The target was a BON domain-containing protein from Corynebacterium.

Target sequence: MGLFDLLRGSAKPALTQLPDIARHVGVDKLAVHTAEEMVIITGSVQVADIILDAAHNNQAAVVAGPNAQIVLVPTKTDDLPVHDPNNGWLLPLSPALRSAITQRLMPKPCELELTERVGIIIE

Starting minibinder sequence: SLPDQLEAAIRRFMEKVEGQMKTLPFSEEERKEAESILREGRELVEAAKKVGAEAGKLTEEEIMAKLRKIGAGYESLAFRKFLVVRRFDKRMN

This is the structural model for those sequences.
């Protein structure tokens, strides 16, 4: 349990299940890093396109790179990102994250803090 | 207390930034950004201390709202620090 989980004042549901139906896309560049309690996605314009599509349609997606993978999981709540040894980073497409993506993410080079938990770098 | 925990977390983060400035040959621009991050970090530390000092006069909801704002600022500095180090790494390749 991290400090910012306490600041939100509620138990953090971990993402417990992979979505049954998910778009599966391989990409040429994808990396995921953490900084403090933020998860930072670095990828190509292709990754931005996939994330935009998933957020716009509120649909699950698996984005698989050569050395990293993210799983976008539609949620109703601001669940915590979770690293799963078998599937990579499980990221909640919460209302807040979907709103930030659809309003601010463009399929071009950028560096964005989408939420206090998720950052993105498109290069 | 929660204000104290947030202050301590920010102070530890600032120590990491200071350590990297001492050990990595940052450019002038990278050093200026790191110094700006540290300056803003000190402001957040003072804000957290103020919440702690005022806690007896505030509702729990007011305390949490103030701390969440400070926490959001801290995570923004974490992102900026990540970007500074990333710029350094790319420049050195």
């Amino acid at each position: 349990m991290g400090l910012f989980d306490l600041l939100r004042g509620s138990a953090k549901p971990a993402l417990t299940q992979l979505p049954d139906i998910a778009r599966h896309v391989g990409v040429d560049k994808l990396a995921v890093h953490t900084a403090e309690e933020m998860v930072i996605i670095t990828g190509s314009v292709q990754v931005a396109d996939i994330i935009l599509d998933a957020a716009h349609n509120n649909q699950a997606a698996v984005v698989a790179g050569p050395n990293a993978q993210i799983v976008l999981v539609p949620t109703k709540t601001d669940d915590l990102p979770v690293h799963d040894p078998n599937n990579g980073w499980l990221l909640p497409l919460s209302p807040a994250l979907r709103s930030a993506i659809t309003q601010r993410l463009m399929p071009k080079p950028c560096e964005l803090e989408l939420t206090e938990r998720v950052g993105i770098i498109i290069e | 207390s929660l204000p104290d925990q947030l202050e301590a977390a920010i102070r530890r983060f600032m120590e990491k930034v200071e350590g990297q400035m001492k050990t990595l040959p940052f450019s002038e621009e990278e050093r200026k950004e790191a110094e700006s991050i540290l300056r803003e970090g000190r402001e957040l530390v003072e804000a957290a201390k103020k919440v702690g000092a005022e806690a007896g006069k505030l509702t729990e909801e007011e305390i949490m709202a103030k701390l969440r704002k400070i926490g959001a600022g801290y995570e923004s500095l974490a992102f900026r620090k990540f970007l500074v180090v990333r710029r350094f790494d790319k420049r050195m390749n």

All structures and binding effects described here were predicted from computer models, and none was measured.

Trial 1 made G52A and F82Y in the starting binder, which was the first template, or best design so far. G52, in helix 2, had no steady target contact, while F82, in helix 3, lay against target H33, A35, I40 and I121. With both mutations in place, predicted affinity was about unchanged, and neither was kept. Y82 preserved the packing and added a hydrogen bond to H33, suggesting that the shared aromatic ring mattered more than the hydroxyl. A52 stayed off the interface.

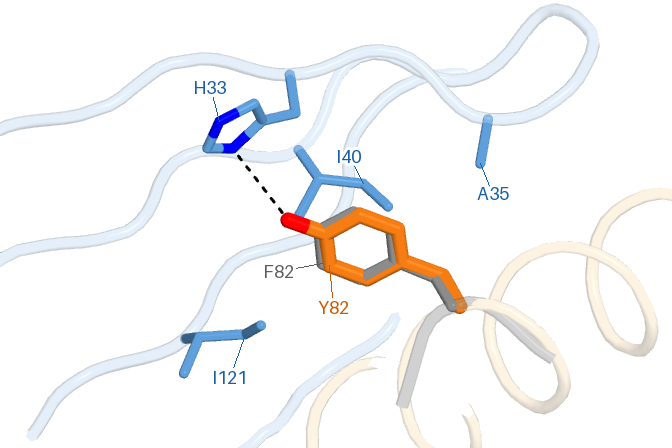
F82Y, with the old side chain in gray, the new one in orange, and target H33, A35, I40 and I121 in blue. Here and below, any dashes link polar atoms that lie close in one sampled model; some don't hold up in repeat predictions, and the text doesn't count them.

Trial 2 introduced K81R in helix 3, where the lysine had no lasting target contact. The modeled complex was essentially unaffected, and the template stood. R81 only grazed target E36, probably too lightly for the opposite charges to matter, and binder R68 gained a hydrogen bond to the backbone of target R8.

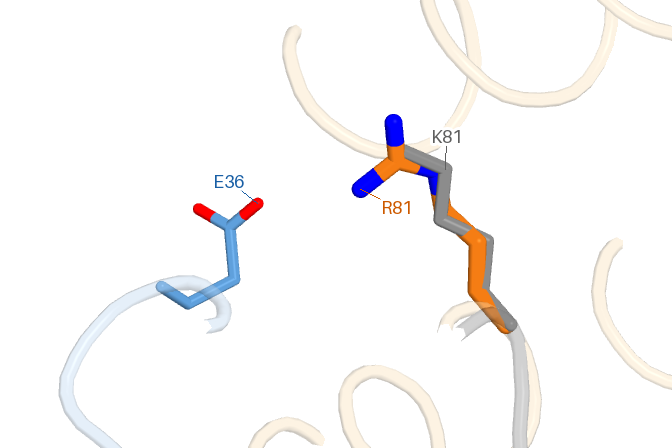
K81R beside target E36.

Trial 3, Q5E, changed a helix 1 glutamine that brushed target L3 and L6. The predicted complex appeared about as stable as the template's, so Q5 stayed. E5 made no steady contact, and binder Y74 lost its packing against target F4. Position 5 seemed too peripheral for this charge to count.

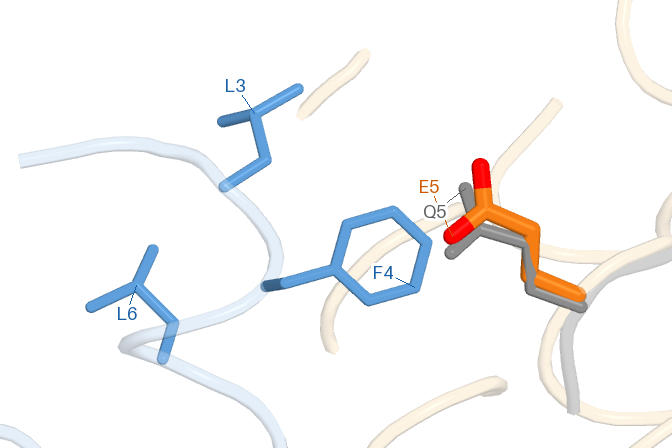
Q5E with target L3, F4 and L6.

Trial 4, F82L, replaced the ring that rested on target strand residues H33, A35, I40 and I121. The predicted effect on binding was strongly detrimental, and the mutation was dropped. The binder could not be placed reliably, leaving no contacts to interpret. Since tyrosine had been tolerated, this patch likely needed a broad, flat side chain, which leucine, though hydrophobic, does not offer.

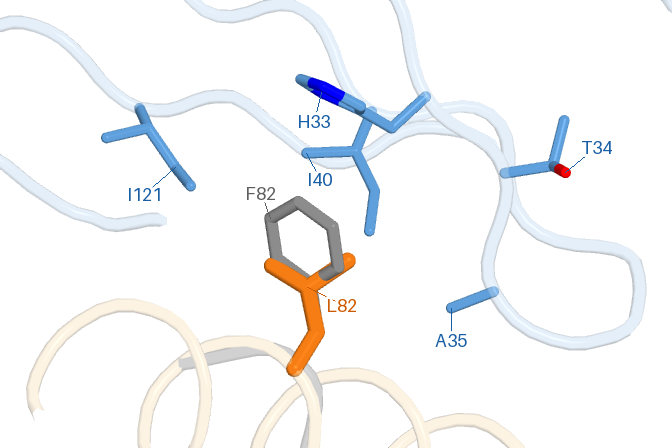
F82L with target H33, T34, A35, I40 and I121.

Trial 5 combined L6F and F82E. Binder L6, in helix 1, touched target L3, F4 and L7, while F82 covered its strand patch. Predicted affinity fell far below that of the template, which was retained. F6 contacted target L3, L6 and L7, and E82 kept A35 and I40 but lost H33 and I121. Binder Y74 shifted from target F4 to L3. A carboxylate on a largely nonpolar patch was a plausible cause, although L6F may have contributed.

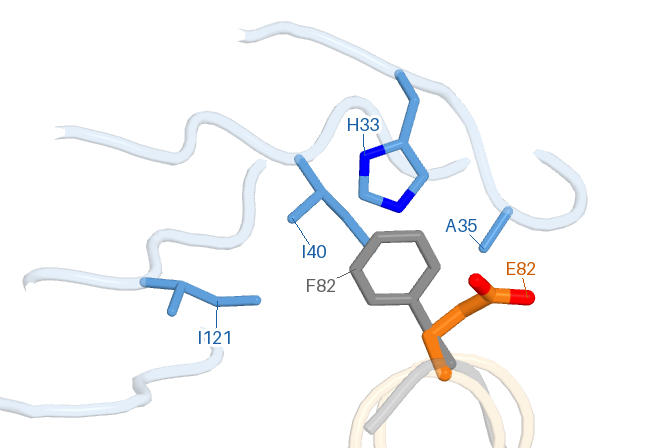
F82E with target H33, A35, I40 and I121.

Trial 6 paired E75K and A78M in helix 3. E75 touched target F4, E37 and E116, with its negative charge near that of E37, and A78 sat against target E36. According to the prediction, the pair made the binder worse at holding the target, and it was discarded. K75 hydrogen-bonded to the E116 backbone but lay near target R8, exchanging one like-charge neighbor for another. M78 reached F4 as well as E36, while binder F13 lost its packing with E36 and binder Y74 its hydrogen bond to it. Repulsion at 75, crowding at 78 or both could have been responsible.

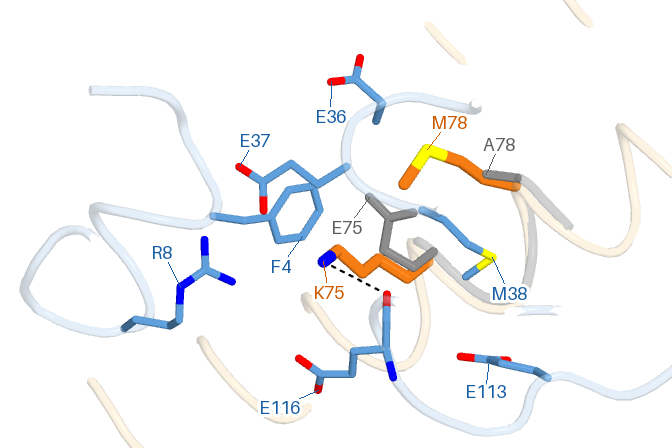
E75K and A78M among target F4, R8, E36, E37 and E116.

Trial 7 made L67W and A78M in helix 3, where L67 contacted target L7 and A78 contacted target E36. Once both were in the sequence, predicted affinity was far lower, and the template stayed. W67 still met L7, and M78 again met F4 and E36, but binder F13 and Y74 both lost hold of E36. The recurring disturbance suggested that methionine crowded this site, though the bulky tryptophan could have shared the blame.

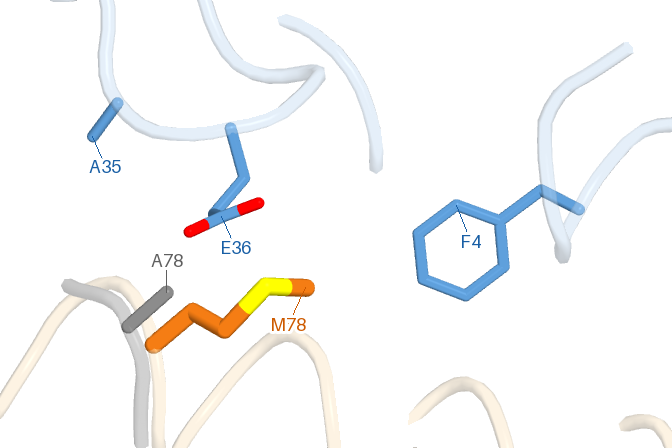
A78M with target F4, A35 and E36.

Trial 8 joined F82E with R86M. F82 covered target H33, A35, I40 and I121; R86, a helical turn along, leaned on I121 and formed a salt bridge with target E123. When the pair was modeled, the complex was greatly destabilized, and neither was adopted. No dependable bound arrangement emerged. Losing the aromatic ring fit the earlier results as an explanation, but removing the arginine's charge may have added to the cost.

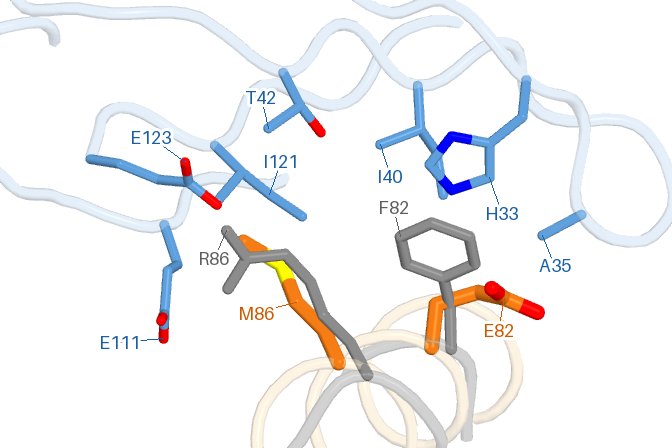
F82E and R86M with target H33, A35, I40, I121 and E123.

Trial 9, R68M, replaced a helix 3 arginine that lay along target L7 and R8 and hydrogen-bonded to the L7 backbone. Carrying it, the modeled complex appeared about as stable as the template's, so R68 remained. M68 packed against target F4, L7 and R8, and nonpolar contact perhaps made up for the missing hydrogen bond.

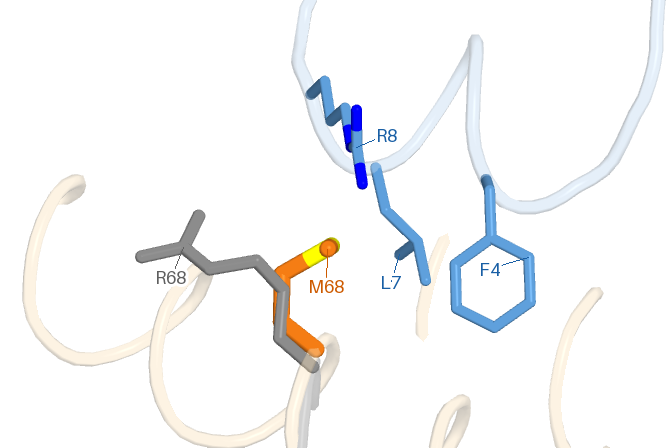
R68M with target F4, L7 and R8.

Trial 10 introduced G71S and E75P in helix 3. G71 scarcely reached target F4 and L7, while E75 touched target F4, E37 and E116. The predicted effect on binding was favorable, and this design became the template. S71 settled against F4 and L7, and P75 touched only E116. Binder A9 gained contact with target F4 and binder F79 with target I121, although binder S76 lost its hydrogen bond to target E113. Filling space at 71 or removing an acid from acidic surroundings may have helped, but the two could not be separated.

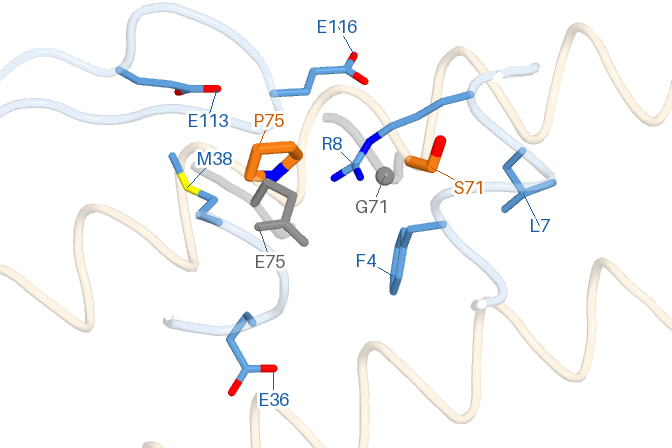
E75P and G71S among target F4, L7, E36, M38, E113 and E116.

Trial 11 made S71W and A78E, where S71 touched target F4 and L7 and A78 touched target E36. Predicted affinity was greatly diminished versus the new template, and both were dropped. W71 kept the same partners, while E78 contacted target A35 and E36, bringing like charges together. Binder F13 lost its packing with E36, and binder K16 its salt bridge to it. Repulsion and added bulk were both plausible causes.

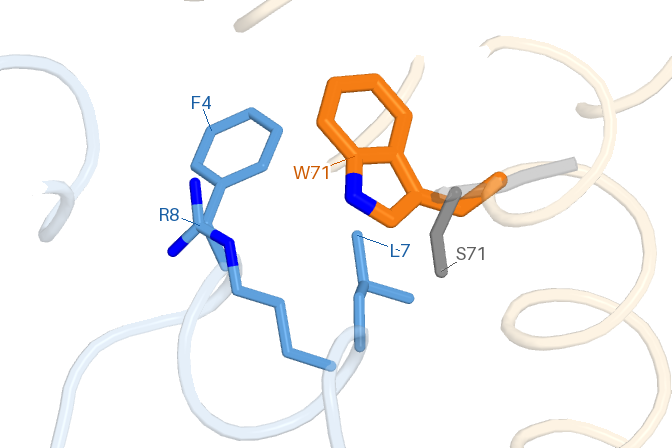
S71W with target F4, L7 and R8.

Trial 12, P75M, replaced the proline that touched only target E116. According to the prediction, it made the binder better at holding the target, and M75 joined S71 in the template. The methionine reached target F4, E36, M38 and E116. Binder A72 gained contact with E116 and binder Y74 with target L3, while binder L6 lost target F4 and L7. A long, uncharged side chain probably suited this mixed surface by reaching nonpolar groups without the repulsion faced by glutamate or lysine. Methionine also fits a helix better than proline does.

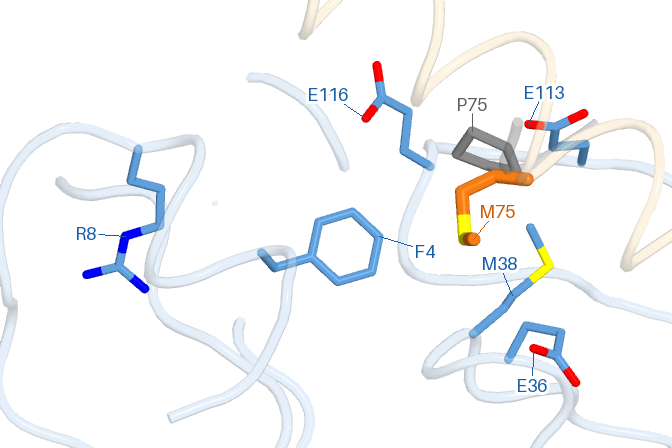
P75M among target F4, E36, M38 and E116.

Trial 13, S27N, altered a binder loop residue with no steady target contact. With it in the sequence, predicted affinity was about the same, and S27 was kept. The asparagine likewise stayed clear of the target, which probably explained the indifference.

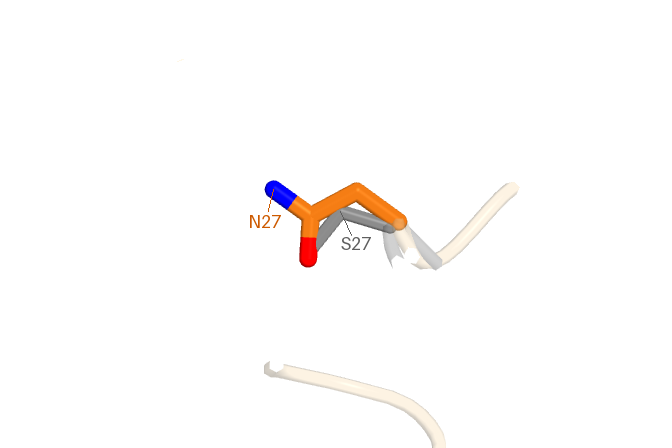
S27N, with no target residue near enough to be drawn.

Trial 14 tested F82Y alone, with F82 still resting on target H33, A35, I40 and I121. When it was modeled, the complex was largely unaffected, and the template did not change. Y82 again kept those contacts and hydrogen-bonded to H33. A new hydrogen bond can bring little gain, perhaps here because both partners had to give up bonds to water.

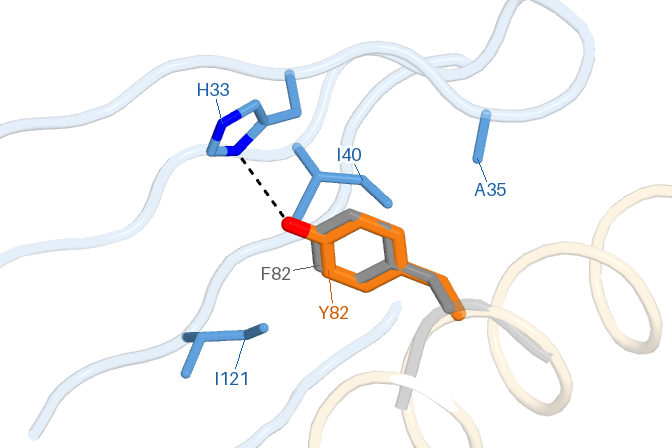
F82Y with target H33, A35, I40 and I121.

Trial 15, R86Y, exchanged the arginine that touched target I121 and paired with target E123. The predicted complex appeared about as stable as the template's, so R86 stayed. Y86 lay against target T42, I121 and E123 and hydrogen-bonded to E123, while binder R87 formed a salt bridge with target E111. These gains may have offset the lost charge pair.

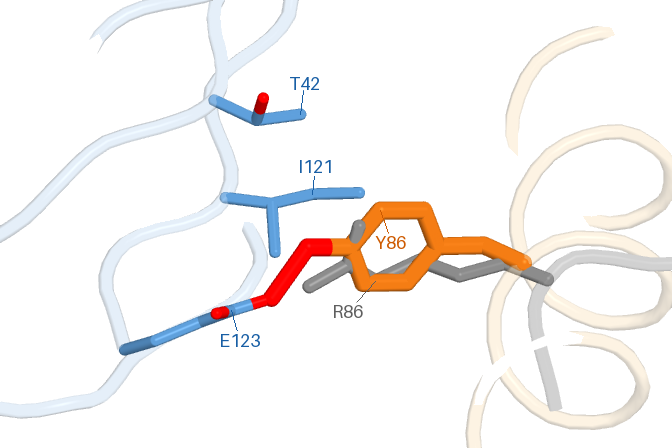
R86Y with target T42, I121 and E123.

Trial 16, L2I, changed a helix 1 leucine lying against target L6 and L7. The predicted effect on binding was neutral, and the mutation was not carried forward. I2 only skimmed those residues, suggesting that close packing at this tip of the binder contributed little.

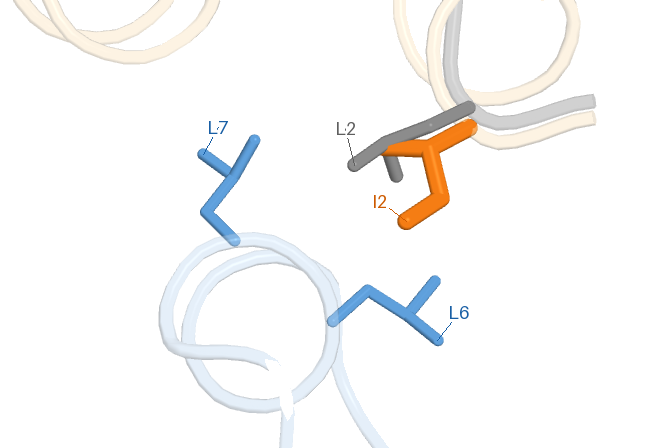
L2I with target L6 and L7.

Trial 17 combined A72I and F79W in helix 3. A72 touched target E116, and F79 spread across target M38, I40, E111, L112, E113 and I121. Predicted affinity stayed near that of the template, which was kept. I72 still touched E116, and W79 preserved the ring's contacts while adding target G119. Binder R87 paired with E111, but binder R68 lost its hydrogen bond to the target L7 backbone. The site apparently had room for a larger aromatic ring.

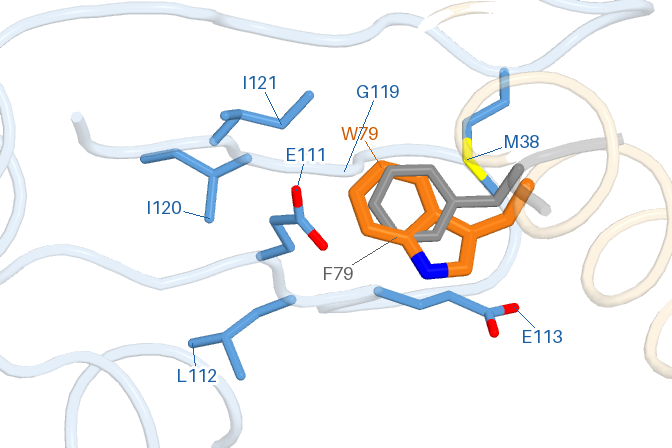
F79W with target M38, E111, L112, E113, G119 and I121.

Trial 18, R68E, reversed the charge of the arginine that hydrogen-bonded to the backbone of target L7 and R8. According to the prediction, the binder was no better or worse at holding the target, and R68 remained. E68 made only glancing contact with target L7, R8 and E116. Together with R68M, this suggested that the backbone hydrogen bonds were dispensable even without new packing to replace them.

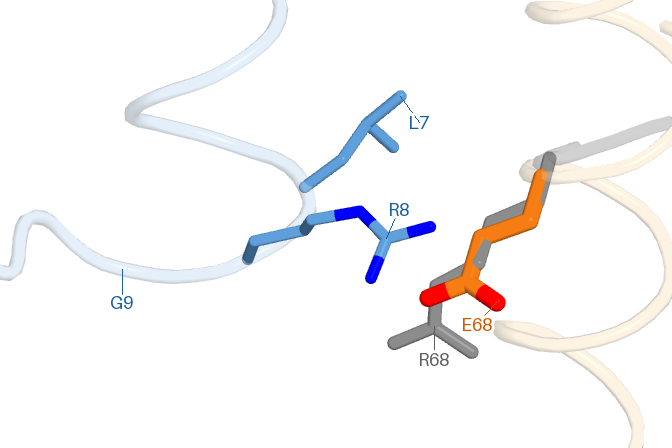
R68E with target L7, R8 and G9.

Trial 19 made M64F and F79I in helix 3. M64 touched target L7, and F79 covered target M38, I40, E111, L112, E113 and I121. Once both were present, predicted affinity was far lower, and they were discarded. The model gave no trustworthy placement, so contacts could not explain the loss. A compact, branched isoleucine might have failed to cover the surface that phenylalanine and tryptophan spanned, but M64F was never tested alone.

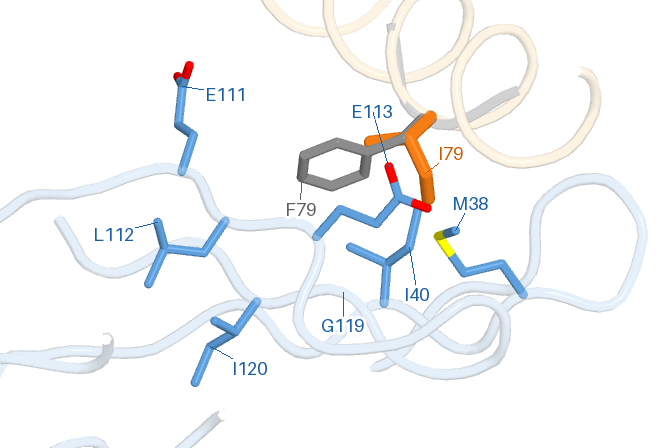
F79I, laid onto the earlier design's pose, with target M38, I40, E111, L112 and E113.

The best design was the template from trial 12, which differed from the start by G71S and E75M. It was predicted to bind far better than the starting design, with a confidently modeled interface.

Final sequence: SLPDQLEAAIRRFMEKVEGQMKTLPFSEEERKEAESILREGRELVEAAKKVGAEAGKLTEEEIMAKLRKISAGYMSLAFRKFLVVRRFDKRMN

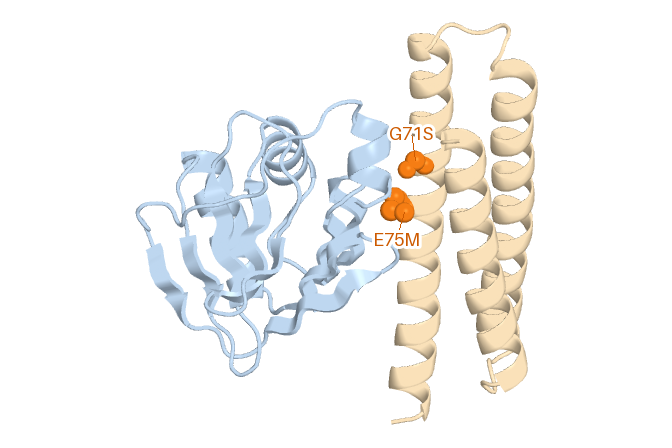
The whole final complex, with the target in pale blue, the binder in pale orange and the side chains that differ from the start as orange spheres.

Overall, the predictions favored a binder that laid helix 3 across the target's strands, with aromatic rings at binder positions 79 and 82. Phenylalanine or tyrosine suited 82, over target H33, A35, I40 and I121, and phenylalanine or tryptophan suited 79, over target M38, I40 and E111 to E113. At 75 they favored uncharged, flexible methionine, which linked target F4 with M38. Serine at 71 accompanied a gain, though its own share was unknown. Small alanine at 78 seemed to leave room for binder F13, K16 and Y74 to engage target E36, while binder M64 and L67 supplied nonpolar contact with target L7. Binder positions 2, 5, 27, 68, 81 and 86 tolerated the single mutations tried.

The predictions argued most directly against losing the ring at 82. On the less certain evidence of paired mutations, they also disfavored isoleucine at 79, lysine at 75, larger or acidic side chains at 78, and bulky aromatics at 6, 64, 67 and 71, facing the target's N-terminal helix.